# Nanobody replacements against a DUF1642 protein

The target is a DUF1642 domain-containing protein from Bacillota.

Target sequence: MNKKYEEIKFFAGNTIEQAVKELLSYKEEGKLVCGEFNGVVLYSDIVTMESAYQKITGKTKAEFDKSQQEWKEKYDEKKKKHEDEIPNLTKVWMEKGREILSEDRWEHWDKIVPVRLNDLNEDMELGASLDIVRILNSNGTLDEAKEKIESQGHSGMSFGLVCAMVKEFSDRGNEFVEYVK

Starting nanobody, numbered sequentially along the chain: EVQLVESGGGLVEAGGSLRLSCVASGLTFSDFAMAWFRQVPGQEREFVSHISRSGGSTYYADSVKGRFTISRDNAKNAMYLQMNELKPDDTAVYYCAAGPPFYNFNPSRDSYVFWGQGTQVTVSS

All structures here, and all effects on binding, are computed rather than measured.

1. The first mutant changes the binder's Arg53 to Lys, Phe102 to His, Phe105 to His and Val113 to Ile, and is predicted to bind much more tightly than the start. In CDR3, His102 keeps the backbone hydrogen bond to target Ile16 and the contact with Phe64, but leans on Ile16 instead of Thr15. His105 adds a contact with target Ala12, as do binder Tyr59 and Pro107 as the pose shifts. Lys53 still touches target Thr57 without arginine's hydrogen bond, and position 113 loses target Tyr75. No single replacement can take the credit, and all four enter the running best.

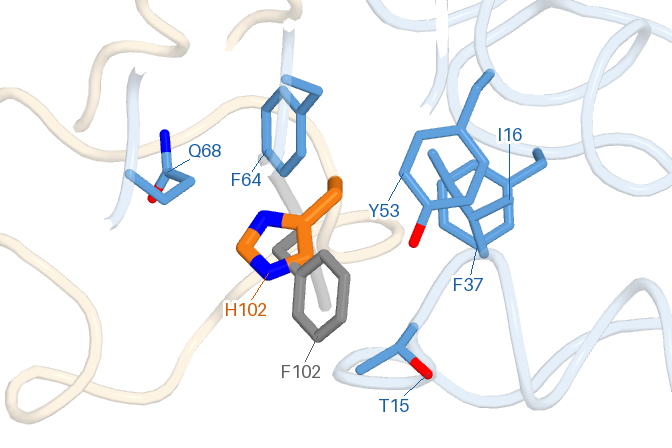
Phe102 to His near target Thr15, Ile16 and Phe64, with the old side chain gray, the new one orange and target residues blue. In every panel, a dashed line is a polar contact in that particular model; the text goes by what most predictions agree on, which may be fewer bonds.

2. With Asp31 to Asn and Tyr103 to Trp, predicted binding is much weaker than for the running best. Trp103 preserves tyrosine's contacts and adds target Gly13, but neutral Asn31 in CDR1 loses the salt bridge to target Lys59, and binder Lys53 leaves target Thr57. The lost charge pair may contribute, though the bulkier ring could also be responsible. Neither replacement is kept.

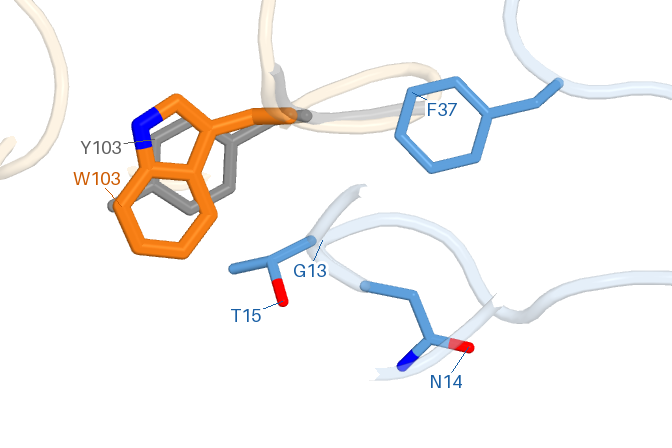
Tyr103 to Trp beside target Gly13, Asn14 and Thr15.

3. Pro100 to His and His102 to Phe give a mutant predicted to bind far more weakly. Both new side chains touch more of the target: His100 reaches Phe64 and Trp71 as well as Gln68, while Phe102 adds Thr15 and Tyr53. These contacts do not explain the loss. Proline's rigidity may help shape CDR3, or the smaller, more polar histidine may suit position 102, and both stay.

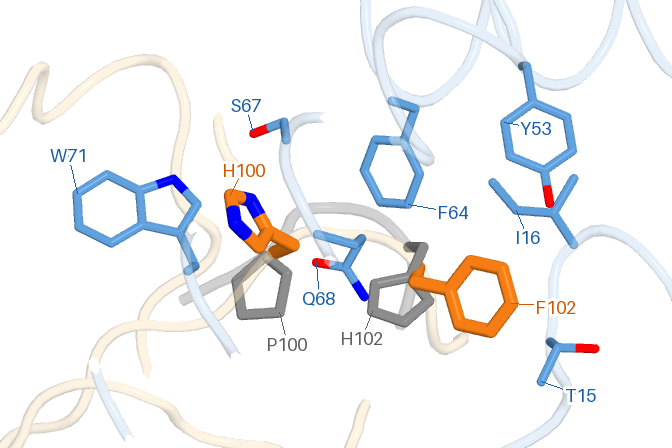
Pro100 to His and His102 to Phe among target Ile16, Tyr53, Phe64, Gln68 and Trp71.

4. Phe32 to Val, His50 to Leu, His102 to Tyr and Asn104 to Leu together make predicted binding much weaker. The mutant cannot be placed reliably on the target, so only the old contacts offer clues. Binder Asn104 hydrogen-bonds to the backbone of target Phe10, Phe11 and Asn38, which leucine's hydrocarbon side chain cannot do. Valine also removes an aromatic ring that lies against target Trp71. Either loss could matter, and the whole set is dropped.

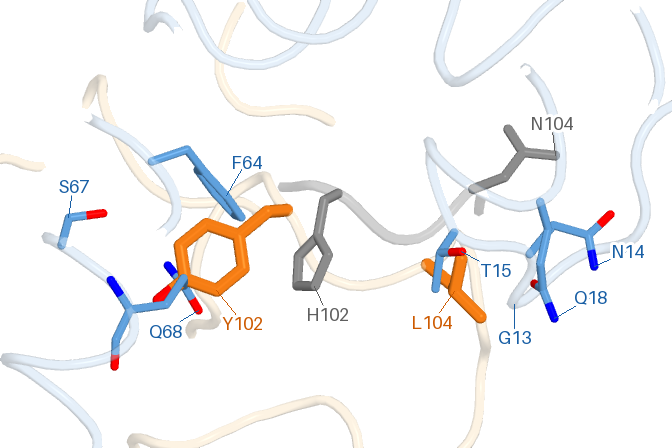
Asn104 to Leu and His102 to Tyr, laid onto the earlier pose near target Gly13, Asn14 and Phe64.

5. The mutant carrying His105 to Lys and Phe114 to Val is predicted to bind more tightly, and becomes the running best. Like the histidine, Lys105 rests against target Ala12 and bonds through its backbone to Asn38. Val114 preserves the contact with target Trp71. Because the partners are unchanged, the contacts leave the gain unexplained. Lysine's positive charge might suit nearby target Glu36, but no salt bridge is seen, and the smaller valine may matter just as much.

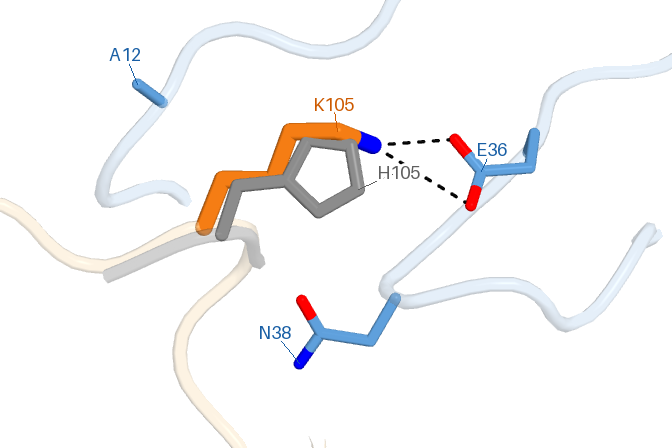
His105 to Lys beside target Ala12, Glu36 and Asn38.

6. His102 to Phe, Tyr103 to Pro, Lys105 to Tyr and Ile113 to Pro leave predicted binding far weaker, and are discarded. No dependable bound arrangement emerges. In the running best, binder Tyr103 lies against target Thr15, and Ile113 against target Trp71. Proline restricts the backbone and lacks an amide hydrogen, so introducing it twice could distort CDR3, although the aromatic replacements may share the blame.

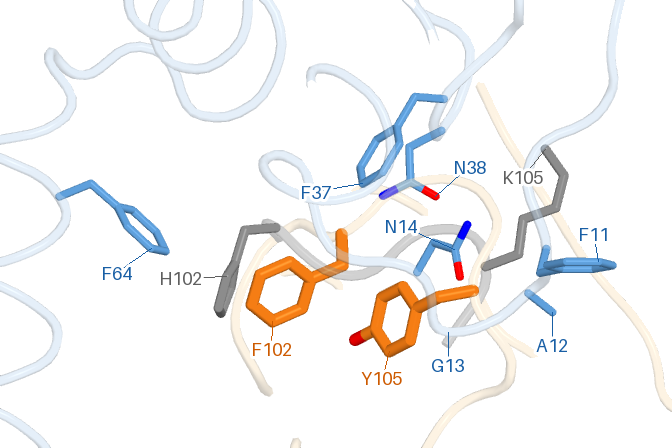
His102 to Phe and Lys105 to Tyr, overlaid on the earlier pose with target Ala12, Asn38 and Phe64.

7. Combining Phe32 to Leu, Lys53 to Trp, Asn104 to Gln and Ile113 to Trp yields a mutant predicted to bind much more weakly. Its position on the target is uncertain. Glutamine retains asparagine's amide but carries it one carbon farther out, perhaps too far for the same bonds to the target backbone. The tryptophans might also crowd target Thr57 and Trp71. The running best stands.

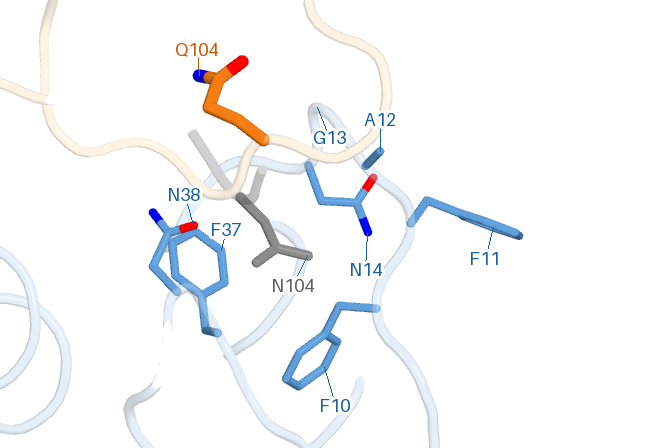
Asn104 to Gln, superimposed on the earlier pose near target Phe10, Phe11, Phe37 and Asn38.

8. After Asn104 to Trp and Lys105 to Ser, predicted binding is much weaker, and neither is retained. There is no trustworthy model of this complex. Asn104 normally sits against target Phe37 while its backbone pairs with target Gly13 and Asn14. A large indole probably fits poorly in such close quarters, and serine offers less surface to target Ala12 than lysine does.

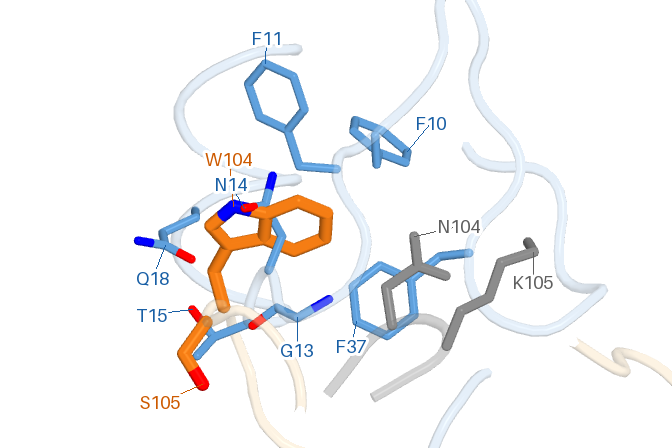
Asn104 to Trp and Lys105 to Ser, laid onto the earlier pose by target Gly13, Asn14 and Phe37.

9. Ile113 to Thr with Val114 to Ile leaves predicted binding about the same. Thr113 gives up target Trp71 and only grazes Tyr75, while Ile114 maintains the contact with Trp71. Framework Pro41 also loses target Gly160. This end of CDR3 seems to tolerate modest exchanges among branched side chains, but without a gain the running best is unchanged.

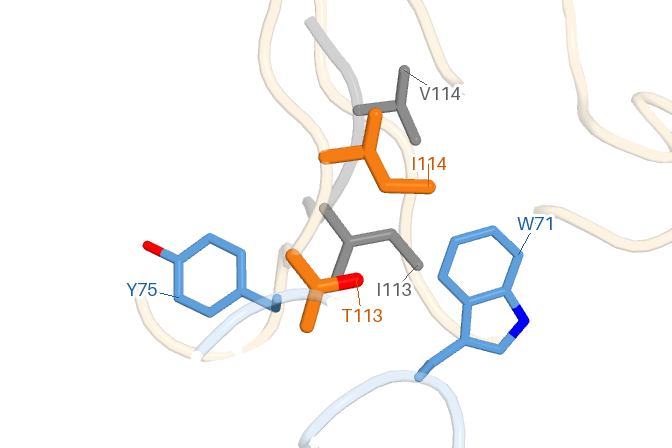
Ile113 to Thr and Val114 to Ile beside target Trp71 and Tyr75.

10. With only Tyr103 to Pro and Lys105 to Tyr, the nanobody is predicted to bind far more weakly. It finds no convincing placement, so this pair is damaging even without the other replacements of mutant 6. Both original residues hydrogen-bond through their backbones to target Asn38, and proline may upset that geometry. Tyrosine's share is unclear, since other rings at 105 keep the bond in earlier designs. The pair is dropped.

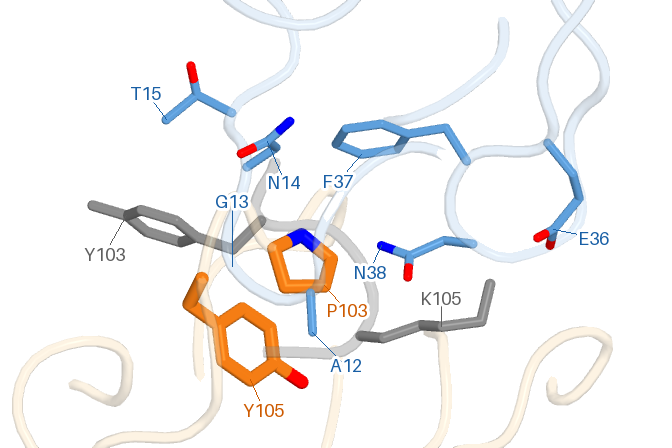
Tyr103 to Pro and Lys105 to Tyr, overlaid on the earlier pose near target Ala12, Thr15 and Asn38.

11. Phe32 to Tyr and Pro107 to Arg make little difference to predicted binding, and are not carried forward. Tyr32 forms a hydrogen bond with target Trp71, while Arg107 loses proline's contact with target Ala12. The salt bridge from binder Asp31 to target Lys59 also disappears. Gains and losses may cancel, or that bridge may matter less than mutant 2 suggests.

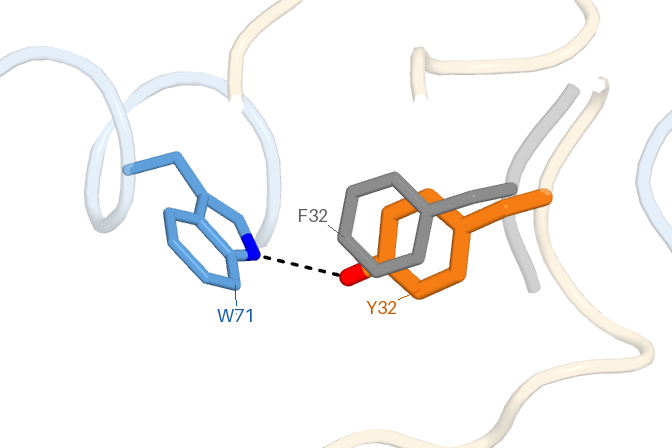
Phe32 to Tyr next to target Trp71.

12. For Ser57 to Asn, Asn104 to Tyr, Lys105 to Tyr and Asn106 to Ala, predicted binding is far weaker. The modelled complex is too uncertain to show new contacts. Beforehand, Ser57 touches target Asn38 and Asn106 only brushes target Gly13. Exchanging the extensively bonded Asn104 for a large ring is a likelier cause, though it is not isolated here. None is adopted.

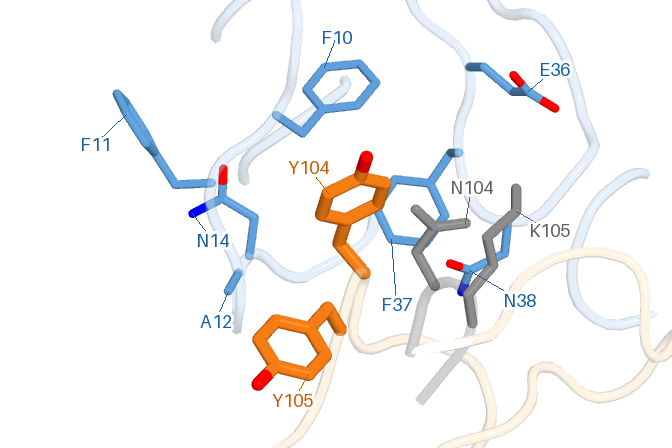
Asn104 to Tyr and Lys105 to Tyr with target Phe11, Ala12, Glu36 and Asn38.

13. Lys105 to Ser and Ile113 to Lys produce a mutant predicted to bind much more weakly, so the running best holds. No reliable pose is found even though Asn104 remains. Serine shortens the side chain next to target Ala12, and lysine puts a charge where isoleucine meets target Trp71. Since mutant 9 loses that Trp71 contact at little cost, the relocated charge or the shortened side chain seems the better explanation.

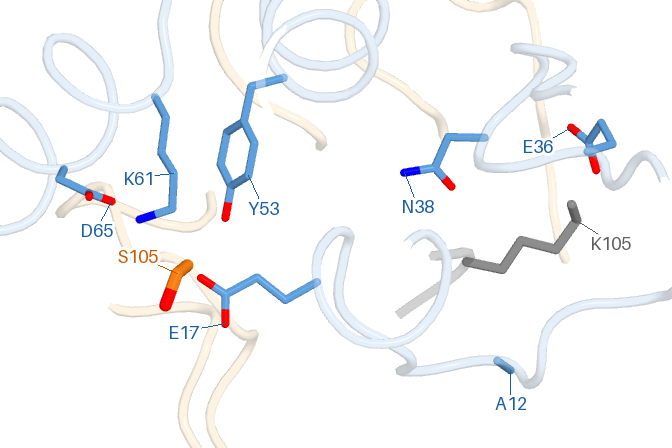
Lys105 to Ser, superimposed on the earlier pose with target Ala12, Glu36 and Asn38.

14. When Asp31 to Ile, Lys53 to Arg, Asn104 to Phe and Val114 to Phe are combined, predicted binding is much weaker. Where this mutant would sit is unresolved. Arg53 and Phe114 both contact the target in earlier designs, which points suspicion at the others: Ile31 cannot form a salt bridge with target Lys59, and the Phe104 ring cannot supply asparagine's hydrogen bonds. All four are set aside.

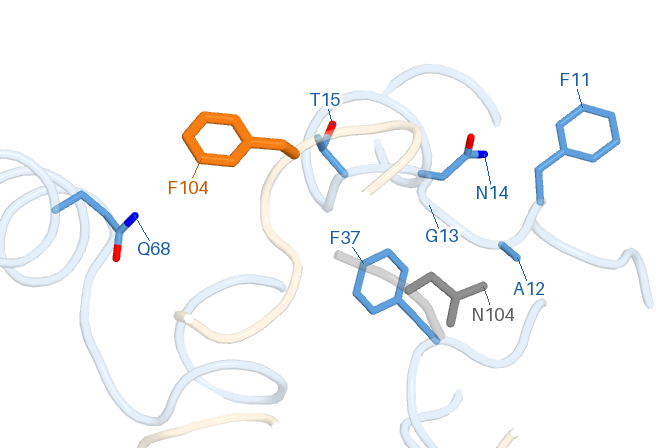
Asn104 to Phe, laid onto the earlier pose among target Phe11, Gly13, Asn14 and Phe37.

15. The mutant with His50 to Glu and Ile113 to Phe is predicted to bind more weakly, and is not kept. Glu50 loses histidine's faint contact with target Asn38, while Phe113 spans target Trp71 and Tyr75. Binder His102 gains target Thr15, but Pro100, Pro101 and Pro107 lose their respective interactions with target Phe64, Asn38 and Ala12. A local gain may therefore come at the expense of how the rest of CDR3 sits.

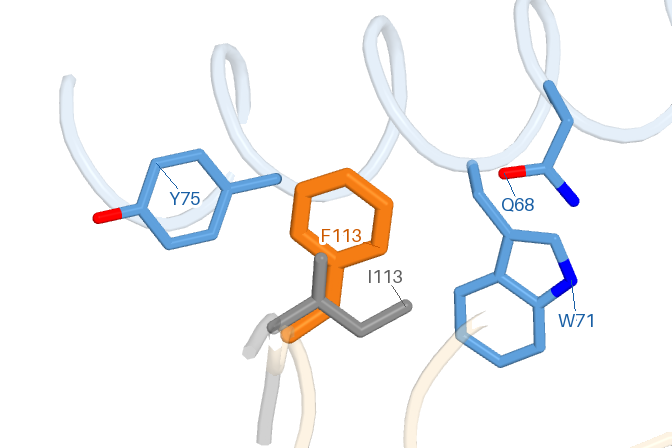
Ile113 to Phe beside target Gln68, Trp71 and Tyr75.

The overall best is mutant 5, which has a confidently modelled interface and is predicted to bind much more tightly than the start. Its net replacements are Arg53 to Lys, Phe102 to His, Phe105 to Lys, Val113 to Ile and Phe114 to Val.

Final sequence: EVQLVESGGGLVEAGGSLRLSCVASGLTFSDFAMAWFRQVPGQEREFVSHISKSGGSTYYADSVKGRFTISRDNAKNAMYLQMNELKPDDTAVYYCAAGPPHYNKNPSRDSYIVWGQGTQVTVSS

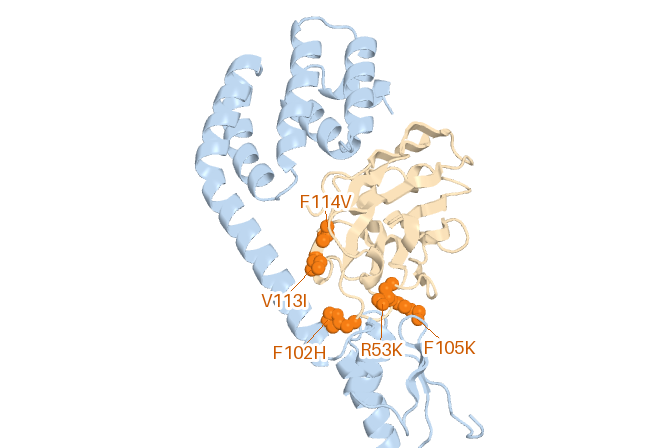
The whole final complex, with the target pale blue, the binder pale orange and side chains that differ from the start as orange spheres.

The predictions favor a binder whose CDR3 residues 100 to 105 carry the interface, largely through hydrogen bonds involving backbone atoms. A short amide at 104 appears central, bonding to the target's Phe10, Phe11 and Asn38. Every mutant that replaces it fares much worse, although each also carries other changes. Around it, the favored pattern is proline at 100 and 101, histidine at 102 against target Ile16 and Phe64, tyrosine at 103 against Thr15, and lysine at 105 beside Ala12.

At the edges, the predictions favor an aromatic ring at 32 and compact, branched side chains at 113 and 114 around target Trp71, with binder Asp31 facing target Lys59 and binder Lys53 on target Thr57. They argue against combinations with longer or hydrophobic side chains at 104, proline at 103, serine or tyrosine at 105, or bulk or charge at 113. Extra contacts alone are a poor guide to stronger predicted binding.